The target, a PTS EIIA type-2 domain-containing protein, has this sequence: MLTKYVSKNKILLNFEAKGYKQTLKKMLACSERENHVEIIDSIIERESLMPTALGKGVAIPRIVLDDKTGTEIILAISRKGINLNSLDRLPVKIVFLCLFSKTDTHSSILAQCLRLLNDDSIRTELFAVKTEDEVVQLIKEWEEE

The starting design, a helical minibinder of 63 residues, has this one: NIIEEFREALREIAAAPEEDKEAALEAAAQLMFEIEEAWDEESSEELEEILEEVYRLLIEILR

The predicted pose of the binder on its target:
């Protein structure tokens, strides 16, 4: 259940940022983690290996953290879009920042994120929400279907 | 040889029938994490190439 890892206080509606570093910095302000510089540097290094901007305006930057007790997902929705160097060269409008616990089944969690964000109706509905609670409810209803 | 093991895993996932698409997606995500972990230990062009192939497979499965 993705709703286990996504809570309303980790959802950033009307998000704006320029570039990957500022995006991650602003999103990590919601995180339980305090070592943001190390996390940002690690994600950017991994991004140089393979961009997580998957097309369709979606990016899923991620890191597995040895000392994290629970997985966190931080969600940003940017209607203007952010230039994150996606493979299709289009702006990214939805960012799922995944801070994985090493003890969680992070491949299963990532696969669920990919299925959710690949759903065209879900992406459309995410742009229509007005509150963070609506985002949580949308994801919950998607998983129950 | 770990490179050969990764390539064989990739081929098995790519050959998965349509009915196993969700399992294939999860297997591809797992393979991606394993390749990234190997990259953290010792980077190489071979690991980059396999990772790009896994990424393209993920996109194809989601299509």
């Amino acid at each position: 259940m993705l709703t286990k890892y996504v809570s309303k206080n980790k959802i950033l509606l009307n998000f704006e940022a320029k570039g990957y570093k500022q995006t991650l910095k602003k999103m990590l302000a919601c995180s339980e983690r305090e070592n943001h510089v190390e996390i940002i540097d690690s994600i950017i290094e991994r991004e140089s290996l393979m961009p997580t901007a998957l097309g369709k305006g979606v990016a899923i930057p991620r890191i597995v953290l040895d000392d994290k007790t629970g997985t966190e997902i931080i969600l940003a929705i940017s209607r203007k879009g952010i230039n994150l160097n996606s493979l299709d060269r289009l702006p990214v409008k939805i960012v799922f920042l995944c801070l994985f616990s090493k003890t969680d089944t992070h491949s299963s969690i990532l696969a669920q994120c990919l299925r959710l964000l690949n759903d065209d109706s879900i992406r459309t509905e995410l742009f229509a929400v007005k509150t963070e609670d609506e985002v949580v409810q949308l994801i919950k209803e998607w998983e129950e279907e | 040889n770990i490179i050969e093991e990764f390539r064989e895993a990739l081929r098995e996932i790519a050959a998965a029938p349509e009915e196993d698409k969700e399992a294939a997606l999860e297997a591809a995500a797992q393979l991606m994490f394993e390749i990234e972990e190997a990259w953290d230990e010792e980077s190489s062009e071979e690991l980059e190439e396999i990772l790009e192939e896994v990424y393209r497979l993920l996109i194809e499965i989601l299509r």

The binder's second helix lies along the target helix bearing Ser107, Leu110, Ala111 and Arg115, and reaches the target's Arg46 and Arg62. Its third helix meets the target's Leu49, Met50 and Leu54. All structures and effects on binding described here are a prediction model's estimates, presumably sensible but not measured. Each mutant is made from, and compared with, the best design so far, called the reference.

What happens when the starting design takes E22D and A29L? The pair is expected to enhance affinity, and this mutant becomes the reference. Binder Ala29 touches only the target's Ser107, whereas Leu29 also reaches Leu110, Ala111 and Leu114. Binder Asp22 keeps the salt bridge to target Arg115 and adds a backbone hydrogen bond. Leucine covering a nonpolar patch is a plausible cause, though neither replacement is tested alone.

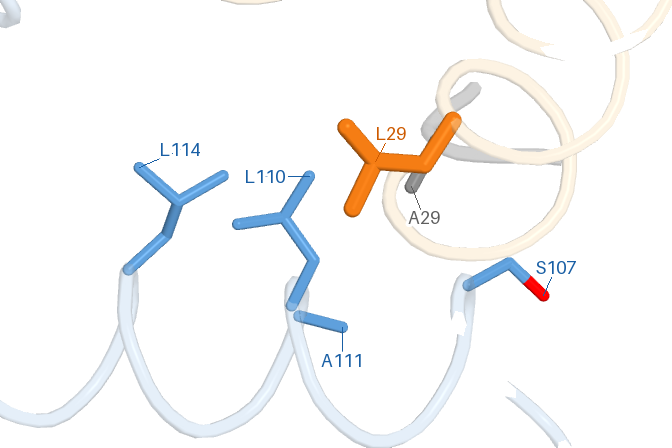
A29L is shown with the old side chain in gray, the new one in orange, and target Ser107, Leu110, Ala111 and Leu114 in blue. Here and below, any dashes link polar atoms that lie close in one sampled model; the discussion ignores those that don't recur across predictions.

How do L29Y and E36N fare together? This mutant is far less likely to bind, by the model, which cannot place it reliably on the target. Tyrosine may be too bulky for the patch under binder Leu29, and asparagine lacks the charge that pairs binder Glu36 with target Arg46 and Arg62.

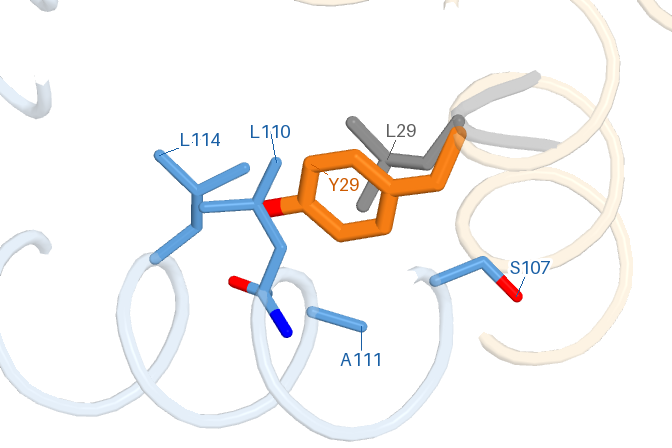
L29Y is overlaid on the reference pose beside target Ser107, Leu110, Ala111 and Leu114.

What is the effect of F33Q with E52V? It is computed to be strongly unfavorable. Binder Phe33 nestles among the target's Arg62, Val64, Phe100, His106, Ser107 and Leu110, while glutamine offers only a hydrogen bond to His106, probably poor compensation for a buried ring. Binder position 52 also loses its contact with target Met50.

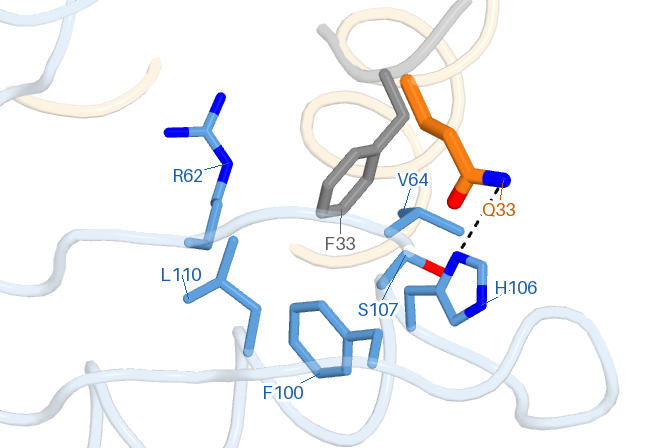
F33Q is shown among target Arg62, Val64, Phe100, His106, Ser107 and Leu110.

What about the neighboring replacements L25M and E26N? They are expected to reduce affinity. Binder Met25 touches target Leu114 and Arg115 but gives up Ala111. Binder Asn26 hydrogen-bonds to target Arg115, abandoning the glutamate's contact with Ser107 and hydrogen bond to Ser108. The new contacts apparently do not repay the old.

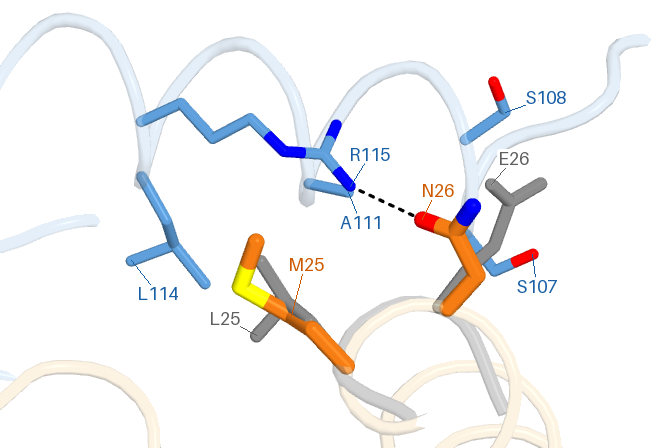
L25M and E26N appear with target Ser107, Ser108, Ala111, Leu114 and Arg115.

How does a mutant with E26H and L51V compare? By the model, it is much less likely to bind. Binder His26 trades the hydrogen bond to target Ser108 for one to Arg115, and binder Asp22 loses its backbone hydrogen bond to that arginine. On the binder's third helix, Val51 still touches target Leu49 and Met50, although nearby packing shifts. These changes do not clearly explain so large a loss.

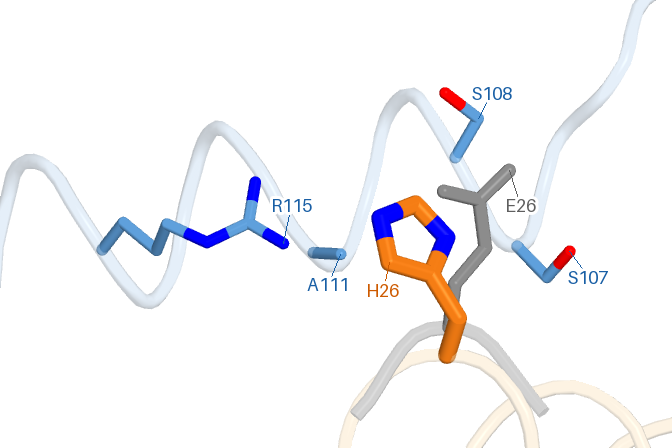
E26H is drawn beside target Ser107, Ser108, Ala111 and Arg115.

What follows from E37D and I59L? The combination is computed to be favorable and is carried into the reference. Binder Ile59 has no lasting target contact, but Leu59 grazes target Leu54 and Leu87, and binder Tyr55 now meets Leu87 too. Binder Asp37 drops a faint contact with target Lys102. A better fit against the target's nonpolar loops may contribute, though the visible changes are small.

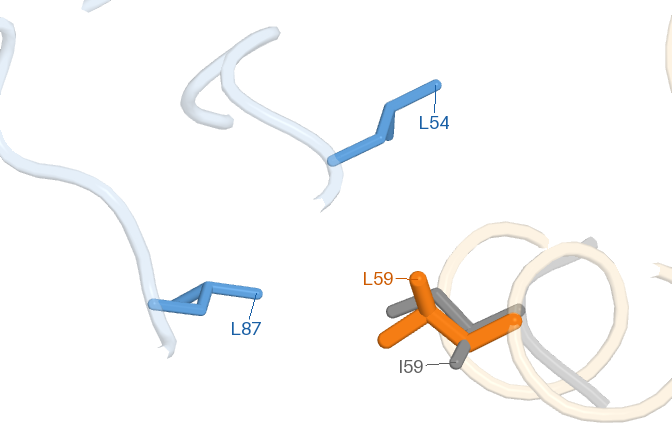
I59L is shown near target Leu54 and Leu87.

What do L29R and L51Y do? They are expected to reduce affinity sharply, and no dependable bound arrangement emerges. Arginine would bring a charge to the nonpolar patch under binder Leu29, while tyrosine might crowd target Leu49 and Met50. Either could be responsible.

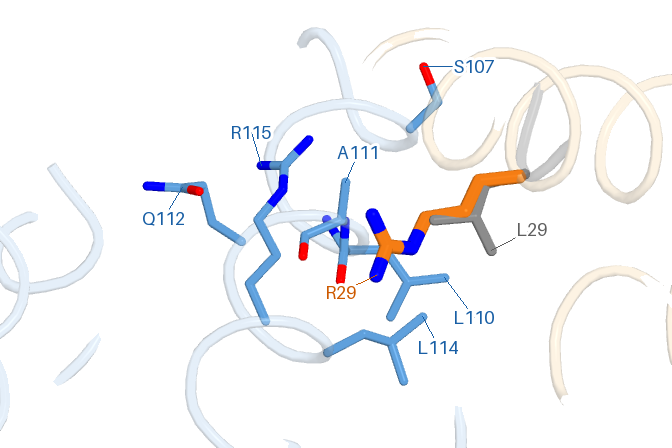
L29R is overlaid on the reference pose with target Ser107, Leu110, Ala111, Gln112, Leu114 and Arg115.

How does the design respond to P17A and Y55L? It is more likely to bind, by the model, and both replacements join the reference. Binder Tyr55 touches target Met50 and Leu87 and hydrogen-bonds to the backbone of Ala53. Leucine forfeits that bond but adds target Pro51 and Leu54, suggesting that this loop rewards close nonpolar packing. Binder Leu62 also gains a backbone hydrogen bond to target Lys56. Position 17, in the binder's first helix, makes no stable contact either way, though an indirect effect remains possible.

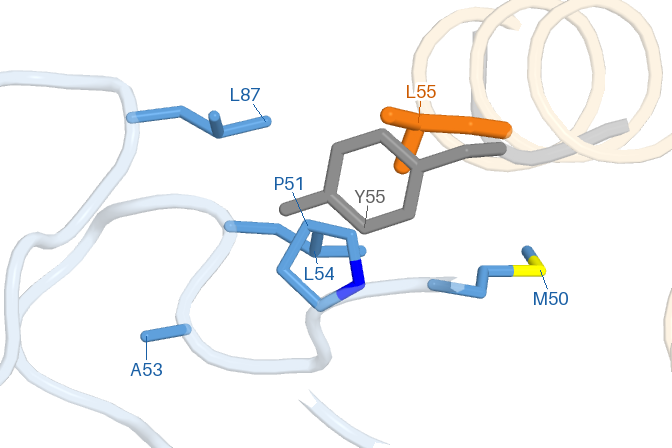
Y55L appears with target Met50, Pro51, Ala53, Leu54 and Leu87.

What comes of pairing L29F with D40K? The result is computed to be very unfavorable. Binder Phe29 touches the same target residues as leucine, but binder Leu25, Gln30 and Met32 lose contacts, perhaps displaced by the ring. Binder Lys40 loses the aspartate's salt bridge to target Arg46 and forms none with nearby Glu45.

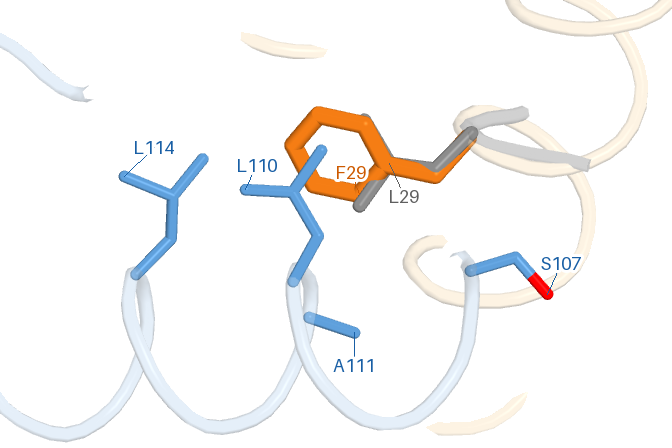
L29F is drawn against target Ser107, Leu110, Ala111 and Leu114.

And if the replacements are L29N and L58I? They are expected to reduce affinity greatly. Binder Asn29 hydrogen-bonds to the backbone of target Ser107 but no longer reaches Ala111 or Leu114. Binder Ile58 leaves target Met50 and only brushes Leu114. Both helices thus lose nonpolar contact, a likely reason for the decline.

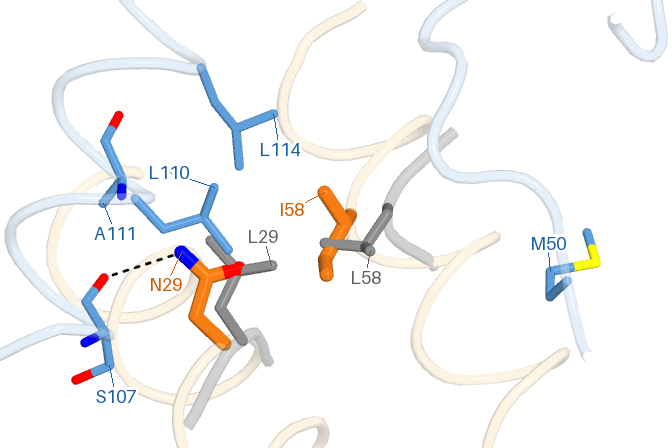
L29N and L58I are shown with target Met50, Ser107, Leu110, Ala111 and Leu114.

Where do E26Y and L59P lead? The model finds this mutant far less likely to bind. Binder Tyr26 keeps contact with target Ser108 and adds Ser107, but binder Pro59 loses target Leu54 and Leu87. Proline lacks the backbone hydrogen needed within a helix, so it may distort the third helix, though the tyrosine could share the blame.

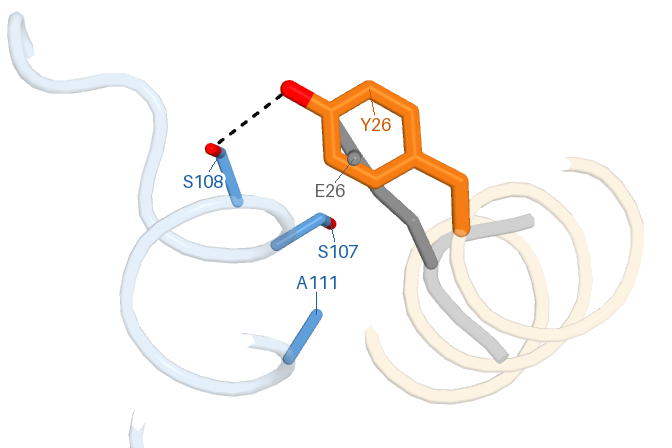
E26Y appears beside target Ser107, Ser108 and Ala111.

What results from D22E together with E36R? This pair is computed to be highly unfavorable, leaving the binder's placement uncertain. Binder Glu22 merely restores the starting residue, so suspicion falls mainly on Arg36, which would face target Arg46 and Arg62 with a like charge in place of salt bridges.

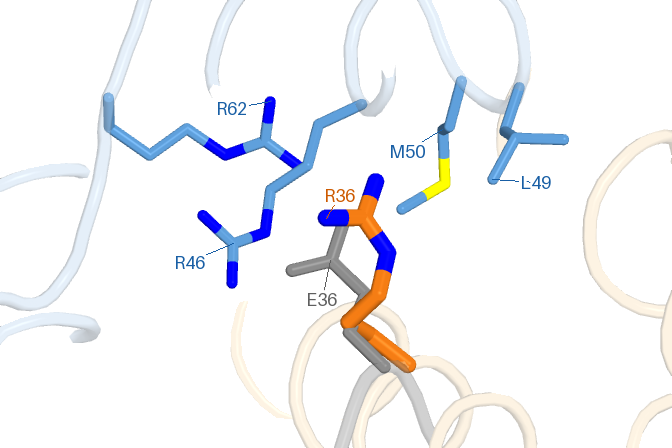
E36R is shown with target Arg46, Leu49, Met50 and Arg62.

How do Q30A and L62M affect the design? They are expected to leave affinity about the same, and the reference stays. Binder Ala30 loses the hydrogen bond to target Ser107. Binder Met62 retains contact with target Leu114 and the backbone hydrogen bond to Asn118, but not the one to Lys56. Both positions seem fairly tolerant, unless opposing effects cancel.

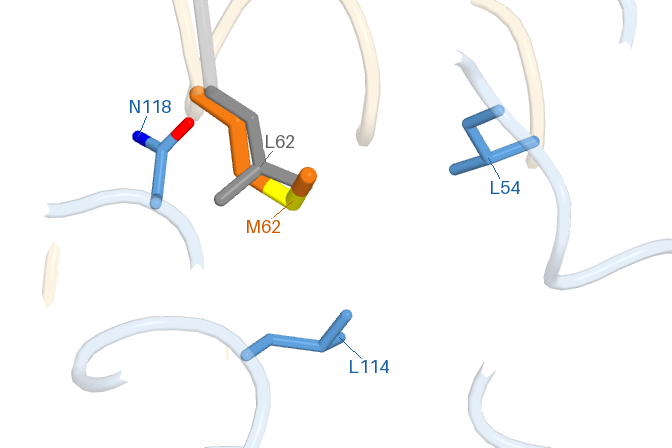
L62M is drawn near target Leu54, Leu114 and Asn118.

What happens with D22L and D40P? This mutant is less likely to bind, by the model. Binder Asp22 rests against target Arg115, while leucine only skims it and Gln112. Binder Pro40 gives up the salt bridge to target Arg46. Removing acids near target arginines may be the cost, along with possible helix strain from proline.

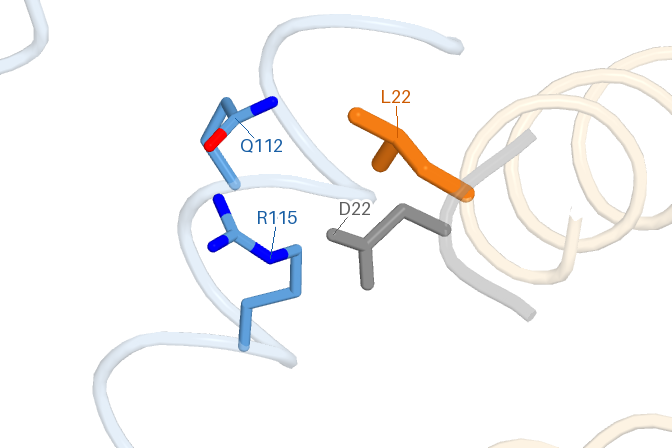
D22L appears with target Gln112 and Arg115.

How does F33Y combined with L55A turn out? It is computed to be unfavorable. Binder Tyr33 keeps target His106, Ser107 and Leu110 but loses Arg62, Val64 and Phe100, as though the hydroxyl keeps the ring from settling in. Binder Ala55 reaches only target Met50, losing Pro51, Leu54 and Leu87.

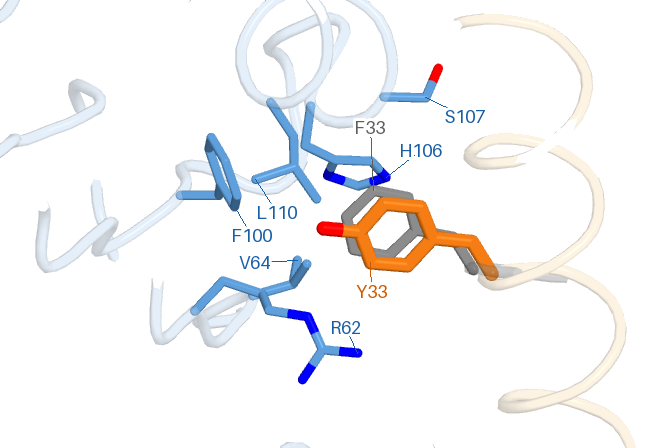
F33Y is shown among target Arg62, Val64, Phe100, His106, Ser107 and Leu110.

What is the outcome of F33W and E36S? They are expected to reduce affinity substantially, and the model yields no trustworthy complex to inspect. Tryptophan may overfill the pocket that holds binder Phe33, and serine cannot replace the salt bridges of binder Glu36.

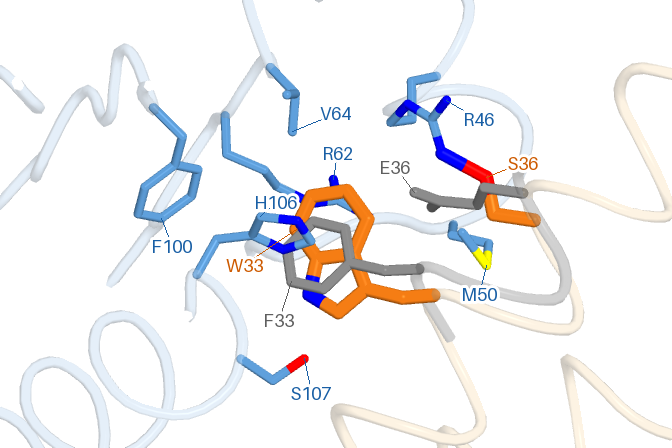
F33W and E36S are drawn with target Arg46, Met50, Arg62, Val64, Phe100, His106 and Ser107.

The best design overall carries P17A, E22D, A29L, E37D, Y55L and I59L. Its interface is confidently predicted, and by the model it is far more likely to bind than the start. Its sequence is: NIIEEFREALREIAAAAEEDKDAALEAALQLMFEIEDAWDEESSEELEEILEEVLRLLLEILR

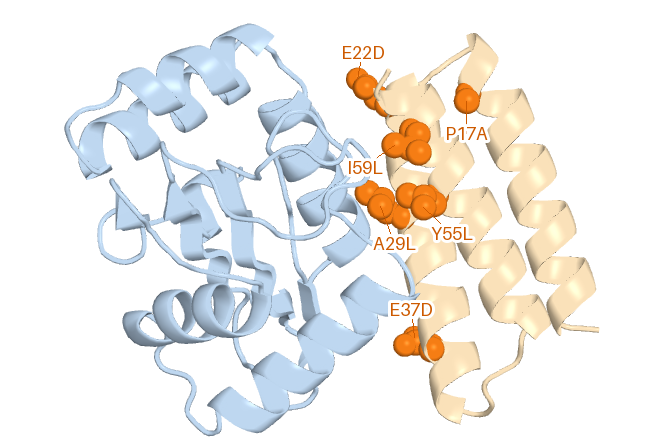
The whole final complex shows the target in pale blue and the binder in pale orange, with side chains that differ from the start as orange spheres.

The predictions favor a nonpolar binding face flanked by acids, although paired replacements make each position's role an inference. On the binder's second helix, they favor Leu29 against target Leu110, Ala111 and Leu114, with binder Leu25 alongside and Phe33 in the pocket by target Val64 and Phe100. On the third helix, they favor leucines at 55 and 59 over the target loops bearing Met50, Leu54 and Leu87. Binder Glu36 and Asp40 suit the basic patch of target Arg46 and Arg62, while binder Asp22 and Glu26 are preferred near target Arg115 and Ser108. Binder positions 30 and 62 appear to allow some freedom.

The predictions argue against aromatic, polar or charged residues at binder position 29, polar or larger ones at 33, and a very small one at 55. They also disfavor losing the acids at 26, 36 and 40, or putting proline into the contacting helices.